# Shaping a nanobody against a TIGR02449 family protein

The target is a TIGR02449 family protein from Enterococcaceae.

Target sequence: MSRYELTELLSAKKSLESTLRKIEQAVLSLEEKQKNGKNLKSQITLSKERIKALTLAVELINAEIKKVS

Starting nanobody, numbered sequentially along the chain: EVQLVESGGGVVQPGGSLRLSCAASGFDFDKYNMHWVRQAPGKGPEWVSSILGIIDMTLYADSVKGRFTISRDNSKNTLYLQMNSLRPEDTALYYCARTRGGDSSDEIASGGADYSSQGTLVTVSS

Predicted starting complex, target first:
């Protein structure tokens, strides 16, 4: 049983997926810059942790969506 | 140019194991998200498992958690699905799929992947 409205779940999922795509692209860019000698290890690590958190959030929202569909 | 070729399907008894492989070519394998999807006879596609390219994170459908393990070998550009404790309801055509990012399991099952393989049949039966 879901405590959430479907439209709110769909909207949140869309927002998080957009953010996730942006951070994933940022990590690819940072990794390319690091190959060229820049020290970006902490920025890359932080961004990867955020990708992990957002991925989990999206899948939790998907599970809630299945309850109301 | 992008190719995904799966193998390892077959007939197995309940409780048995199979390992599926998906050989990838024509793209930068470790930068894409990879997925397994299955389609049982007469049913729609069901997302099974994902491995995210950038962060190497794995995700599983509730129906397969604890029994299936997704992995990849970036040196061989190959995606794997180790399937243990197989049940008759695991009988399906299994295929691998690629996405760029921002994925969710329901989008992958509904045709959101940019490339998919043709599939290898897994039959779990006495």
């Amino acid at each position: 049983m879901s405590r959430y409205e479907l439209t709110e779940l769909l909207s949140a999922k869309k927002s998080l997926e957009s953010t996730l795509r942006k951070i994933e692209q940022a990590v690819l860019s940072l990794e390319e810059k690091q190959k060229n000698g820049k020290n970006l290890k902490s920025q890359i690590t932080l961004s990867k942790e955020r990708i992990k958190a957002l991925t989990l959030a999206v899948e939790l929202i998907n599970a809630e969506i299945k309850k109301v569909s | 140019e992008v190719q995904l070729v799966e193998s390892g399907g077959g007939v197995v008894q309940p409780g048995g194991s199979l390992r599926l492989s998906c050989a990838a070519s024509g793209f930068d394998f470790d930068k894409y998200n990879m997925h397994w999807v299955r389609q049982a006879p007469g049913k729609g596609p069901e997302w099974v498992s994902s491995i995210l390219g950038i962060i190497d994170m794995t995700l599983y459908a509730d129906s397969v958690k604890g029994r299936f393990t997704i992995s990849r070998d970036n040196s061989k550009n190959t995606l794997y699905l180790q399937m243990n404790s197989l049940r008759p309801e695991d009988t399906a055509l299994y295929y691998c799929a690629r996405t760029r990012g921002g994925d969710s399991s329901d989008e992958i099952a509904s045709g959101g992947a940019d490339y998919s393989s043709q599939g290898t049949l897994v039959t779990v039966s006495s």

None of these binders has been made or tested; all structures and binding effects are predictions.

## The loop beside target Glu17 and Glu24

Trial 1 puts aspartate in place of binder Ser104, which hydrogen-bonds to target Glu17. The model says this weakens the interface relative to the reference, the best design so far, and it finds no reliable pose. The likely reason is repulsion, since a hydrogen-bond donor gives way to a negative charge beside a glutamate.

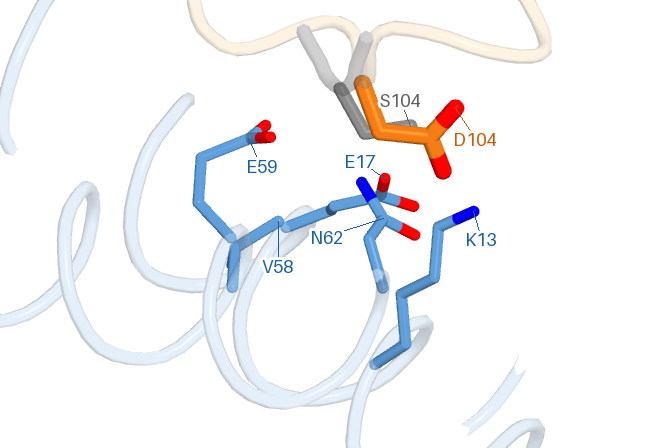
Aspartate (orange) in place of Ser104 (gray), overlaid on the earlier pose, with target Lys13, Glu17 and Asn62 in blue. Throughout, dashed lines are the polar contacts of just the one model drawn; some don't hold up in repeat predictions, and the text doesn't count them.

Trial 2 gives the binder tyrosine in place of Arg100 and lysine in place of Gly102. The arginine grazes target Gln25 and Leu28, while the glycine backbone hydrogen-bonds to target Glu24. In a word, the prediction is worse. No dependable pose emerges. The loop may need glycine's flexibility, but either mutation could be responsible.

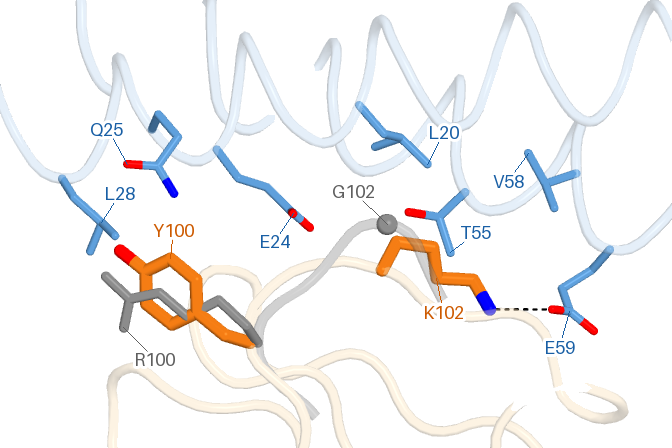
Tyrosine in place of Arg100 and lysine in place of Gly102, with target Glu24, Gln25 and Leu28.

Trial 3 combines aspartate in place of binder Leu52, which rests against target Thr55, with glycine in place of the lightly engaged Arg100. Think of the pair as a predicted downgrade to binding. The binder's placement becomes uncertain. An added acid may sit badly near target Glu24, or the glycine may make its loop too mobile.

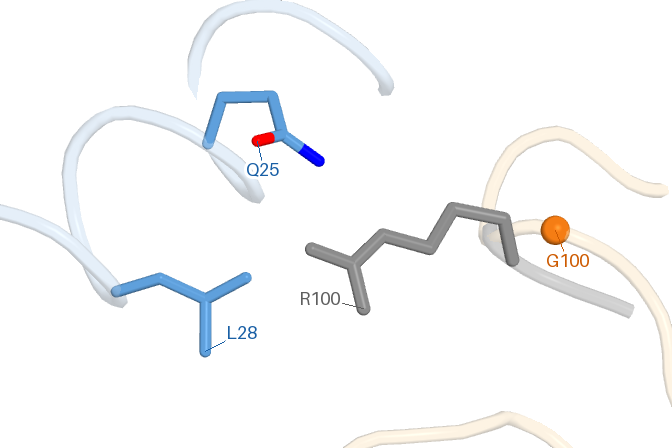
Glycine in place of Arg100, overlaid on the earlier pose, with target Gln25 and Leu28.

Trial 4 puts asparagine in place of binder Ser104, the partner of target Glu17, and leucine in place of Asp106, which forms a salt bridge with target Lys13. Following these mutations, the complex shows roughly unchanged predicted binding. Asn104 hydrogen-bonds to target Lys13, Glu17 and Asn62 and touches Val58, while Leu106 lies against target Asn62, Ile65 and Lys66. These gains may only offset the lost salt bridge. The starting design remains the reference.

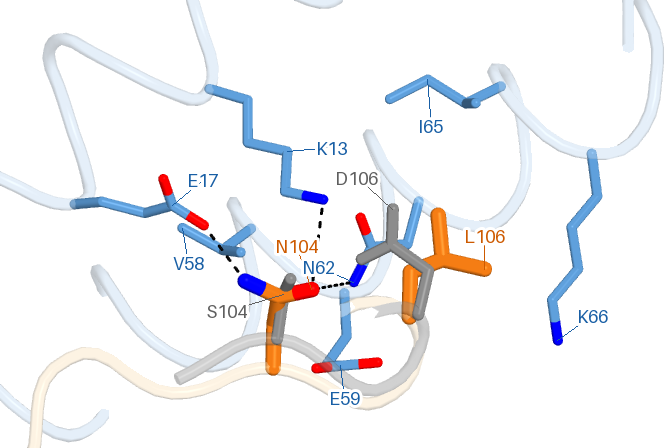
Asparagine in place of Ser104 and leucine in place of Asp106, with target Lys13, Glu17, Asn62 and Ile65.

## Around the binder's first and second loops

Trial 5 gives the binder alanine in place of Gly53 and glycine in place of Asp56. Neither original residue contacts the target consistently. The result: predicted binding improves greatly, and both mutations enter the reference.

The new residues make no steady contact either, but others gain. Binder Asn33 hydrogen-bonds to target Glu24, binder Ile54 reaches target Ile51, and binder Arg100 forms a backbone hydrogen bond with target Gln25. Alanine restricts a backbone and glycine permits unusual turns, so together they may settle the loop into a better-fitting shape.

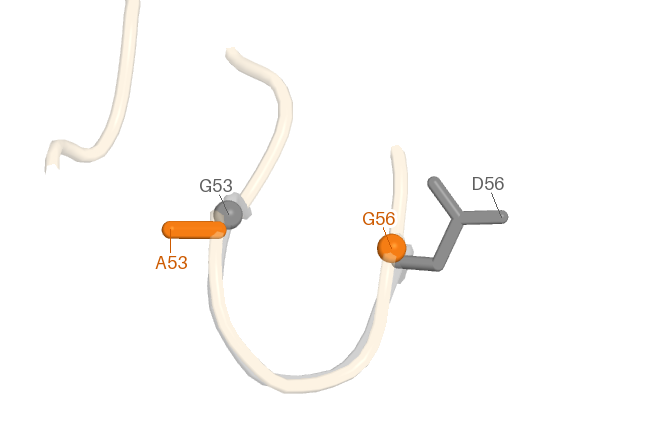
Alanine in place of Gly53 and glycine in place of Asp56, with no target residue close enough to draw.

Trial 6 puts tyrosine in place of both binder Leu52, which touches target Thr55, and Gly102, whose backbone bonds to target Glu24. With both tyrosines present, the binder's hold is predicted to loosen.

Tyr52 keeps the Thr55 contact and hydrogen-bonds to target Glu59. Tyr102 hydrogen-bonds to target Lys13, Glu17 and Glu24 and lies against Glu17, Leu20, Thr55 and Val58. Yet the contacts gained in trial 5 disappear, suggesting that the rings make room for themselves at the expense of the overall fit.

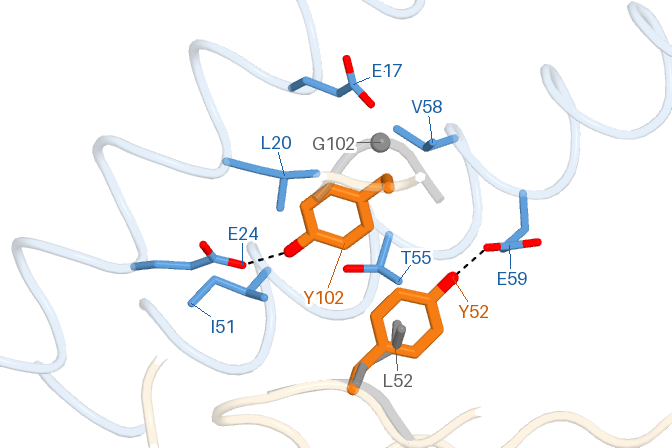
Tyrosines in place of Leu52 and Gly102, with the old binder overlaid on the new pose beside target Glu17, Glu24, Thr55 and Glu59.

Trial 7 puts serine in place of binder Asp30, which has no lasting target contact. The model says this strengthens the interface, and Ser30 joins the reference. The serine has no lasting contact either, so contacts do not explain the gain. Shedding a negative charge might help against this glutamate-rich surface.

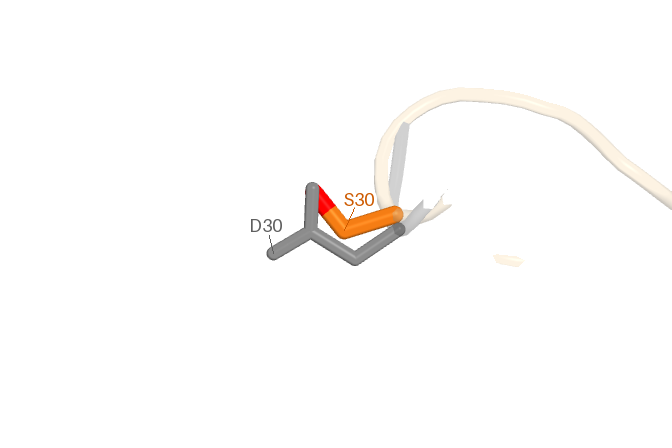
Serine in place of Asp30, with no target residue close enough to draw.

Trial 8 puts leucine in place of binder Met57, which lies across target Lys52, Thr55 and Leu56. Summed up in a word, predicted binding is worse. Leu57 retains only the Thr55 contact. Both side chains are hydrophobic, so methionine's longer, unbranched reach is probably what matters.

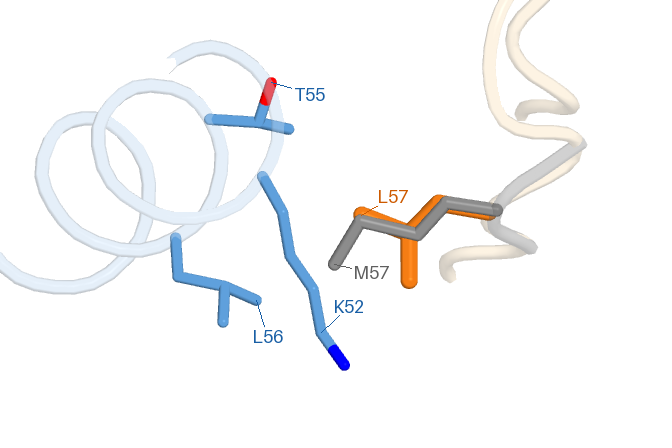
Leucine in place of Met57, with target Lys52, Thr55 and Leu56.

Trial 9 gives the binder methionine in place of Ile54 and tyrosine in place of Ile55. Ile54 nestles among target Glu24, Val27, Leu28, Lys48 and Ile51, and Ile55 meets target Lys48, Ile51 and Lys52. Think of this as a large downgrade to predicted binding. There is no trustworthy pose to inspect. Compact isoleucines plausibly fit this patch better, though the two effects cannot be separated.

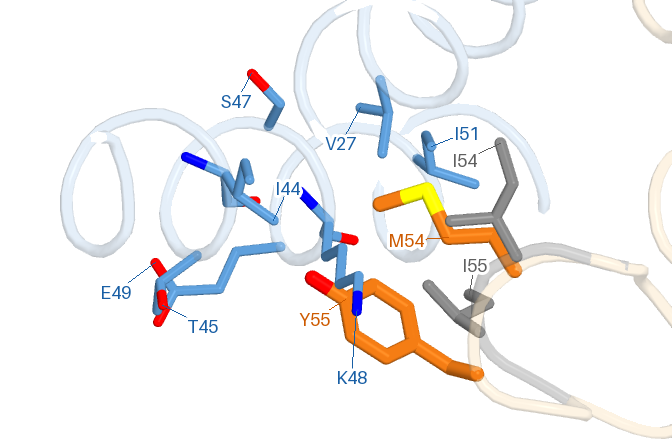
Methionine in place of Ile54 and tyrosine in place of Ile55, overlaid on the earlier pose, with target Val27, Lys48 and Ile51.

## The surface around target Arg21 and Glu24

Trial 10 puts glycine in place of binder Met57, which covers target Lys52, Thr55 and Leu56, and phenylalanine in place of binder Gly101, which brushes target Arg21 and Glu24. Following these mutations, the complex shows severely impaired predicted binding. The model cannot place the binder with confidence. Lost methionine packing and crowding by the ring could both contribute.

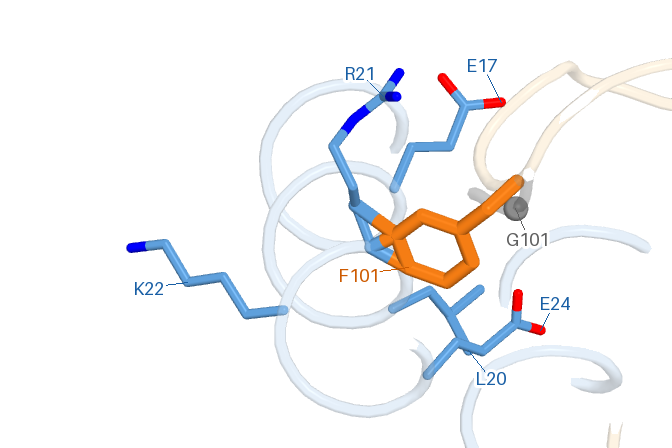
Phenylalanine in place of Gly101, with target Leu20, Arg21 and Glu24.

Trial 11 puts tyrosine in place of binder Asn33, which hydrogen-bonds to target Glu24, and leucine in place of Gly101, which skims target Arg21 and Glu24. The result: computed binding deteriorates sharply against the reference.

Tyr33 still bonds to Glu24, both new side chains press against it, and Leu101 makes a backbone hydrogen bond with Arg21. Binder Asp103 even gains a salt bridge to that arginine. However, binder Ile54, Met57 and Arg100 lose their respective contacts with target Ile51, Lys52 and Gln25. The added bulk seems to unseat the binder.

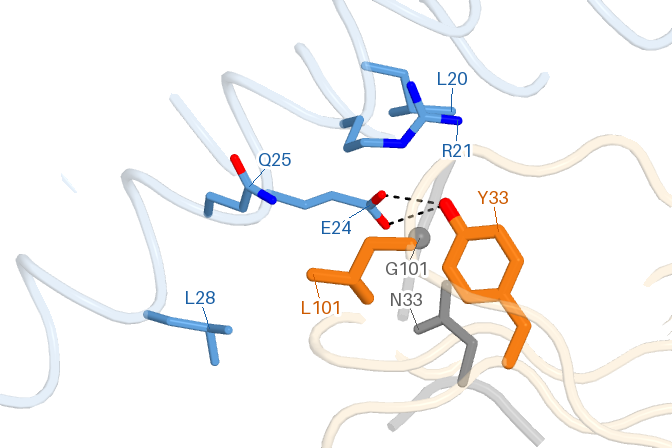
Tyrosine in place of Asn33 and leucine in place of Gly101, with target Arg21, Glu24 and Gln25.

Trial 12 changes only the asparagine bonded to target Glu24, with histidine in place of binder Asn33. Provided histidine is present, the binder's hold is expected to loosen greatly. No convincing pose results. A ring may be unable to reproduce the small amide's bonding geometry without crowding.

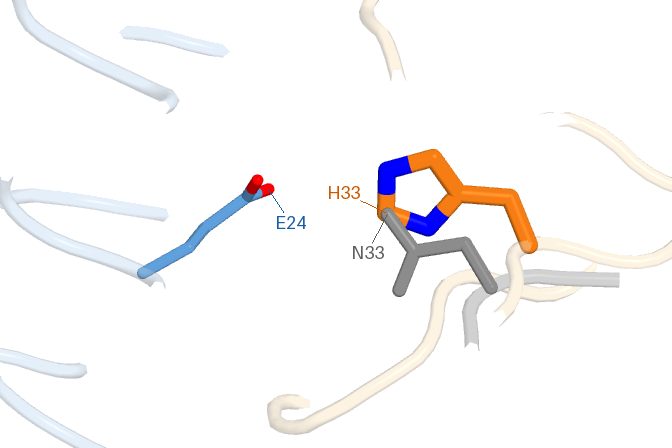
Histidine in place of Asn33, with target Glu24.

Trial 13 isolates leucine in place of binder Gly101, the glycine lying lightly against target Arg21 and Glu24. The model says this alone greatly weakens the interface. Leu101 contacts target Glu24 and Leu28, but binder Arg100 and Ser105 lose their backbone hydrogen bonds with target Gln25 and Glu59, respectively. A bulky side chain here probably displaces the loop, which also fits trials 10 and 11.

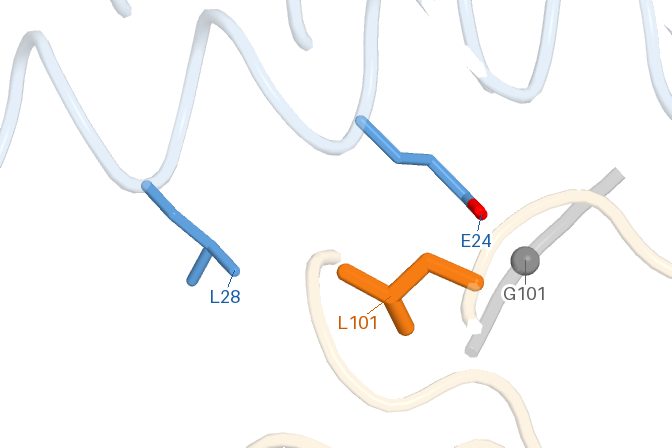
Leucine in place of Gly101, with target Glu24 and Leu28.

Trial 14 puts asparagine in place of binder Leu52, which leans on target Thr55, and threonine in place of Ser110, which has no steady target contact. In a word, the prediction is better, and both mutations pass into the reference.

Asn52 trades the packing for a hydrogen bond to target Glu24. Binder Leu59 now touches target Glu59 and binder Ser104 bonds to target Lys13, although binder Arg100 approaches the like-charged target Arg21. A neutral donor suits a glutamate, making Asn52 a plausible cause. Thr110 makes no steady contact, but an indirect contribution cannot be excluded.

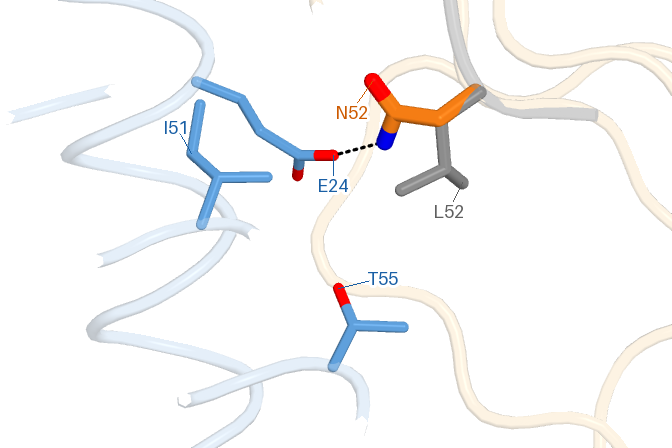
Asparagine in place of Leu52, with target Glu24, Ile51 and Thr55.

## The contacts at target Lys52 and Gln25

Trial 15 gives the binder tryptophan in place of Ile55 and phenylalanine in place of Met57. The isoleucine touches target Lys48, Ile51 and Lys52, and the methionine spans target Lys52, Thr55 and Leu56. Think of the pair as a major predicted downgrade. Trp55 loses target Ile51, while Phe57 picks it up but gives up Leu56. Rigid rings may follow this helical surface less well than aliphatic chains.

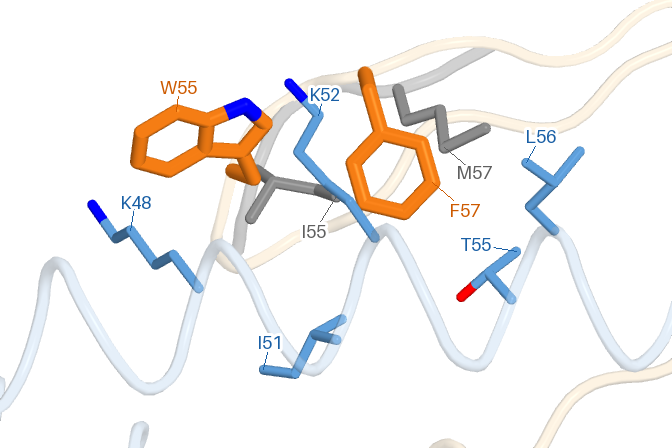
Tryptophan in place of Ile55 and phenylalanine in place of Met57, with target Lys48, Ile51, Lys52, Thr55 and Leu56.

Trial 16 puts leucine in place of binder Asn52, which bonds to target Glu24, and glutamine in place of Arg100, which sits near target Arg21 and shares a backbone hydrogen bond with Gln25. Following these mutations, the complex shows impaired predicted binding.

Gln100 keeps the backbone bond and removes the like-charge pairing, while Leu52 exchanges Glu24 for target Thr55. Binder Lys31 loses a salt bridge with target Glu32, binder Leu59 leaves target Glu59, and binder Asp103 nears the like-charged Glu24. This supports a role for Asn52 without isolating it.

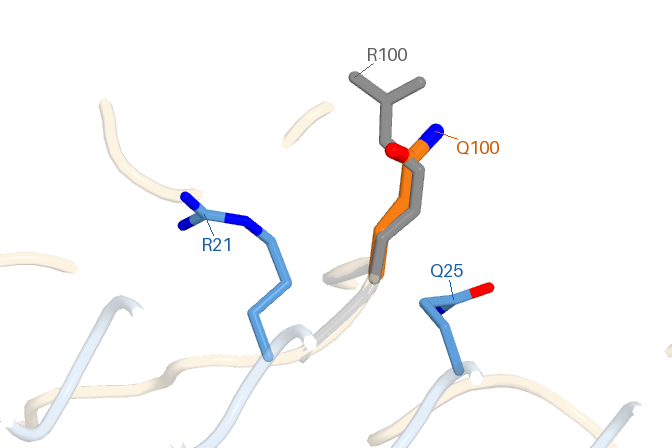
Glutamine in place of Arg100, with target Arg21 and Gln25.

## The interface as a whole

The best design comes from trial 14 and is predicted to bind far better than the start. It carries Ser30, Asn52, Ala53, Gly56 and Thr110.

Final sequence: EVQLVESGGGVVQPGGSLRLSCAASGFDFSKYNMHWVRQAPGKGPEWVSSINAIIGMTLYADSVKGRFTISRDNSKNTLYLQMNSLRPEDTALYYCARTRGGDSSDEIATGGADYSSQGTLVTVSS

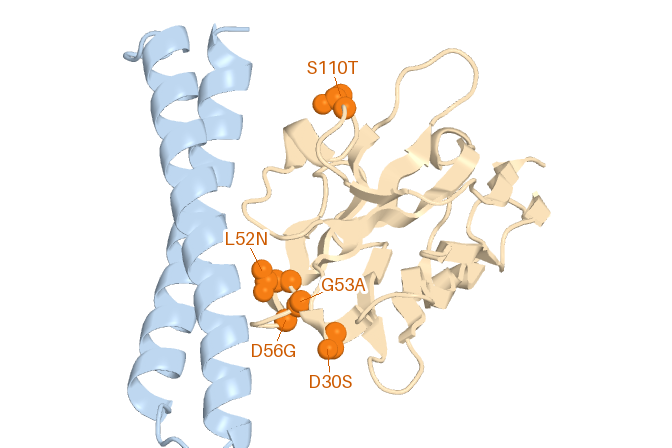
The final complex, with the target pale blue, the binder pale orange and the side chains that differ from the start as orange spheres.

The predictions favor aliphatic side chains against the target's helices: isoleucines at binder positions 54 and 55 around target Ile51, and a long, flexible methionine at 57 reaching target Leu56. Within that loop, they favor Ala53 and Gly56 as a pair, probably for their effect on its shape.

At target Glu24, they favor small neutral hydrogen-bond donors, supplied by binder Asn33, Asn52 and the Gly102 backbone, with glycine kept at 101. Binder Ser104 and Ser105 offer small polar side chains to target Glu17, Glu59 and Asn62. Salt bridges join binder Asp106 and Glu107 to target Lys13, and binder Lys31 to target Glu32.

The predictions disfavor aspartate at binder positions 30 and 104, rings at 33, bulk at 101, leucine at 57, and the tested combinations that bring aromatics to 55 or 57 or large residues to 102. New contacts tend not to improve predicted binding when they displace the existing packing and backbone hydrogen bonds.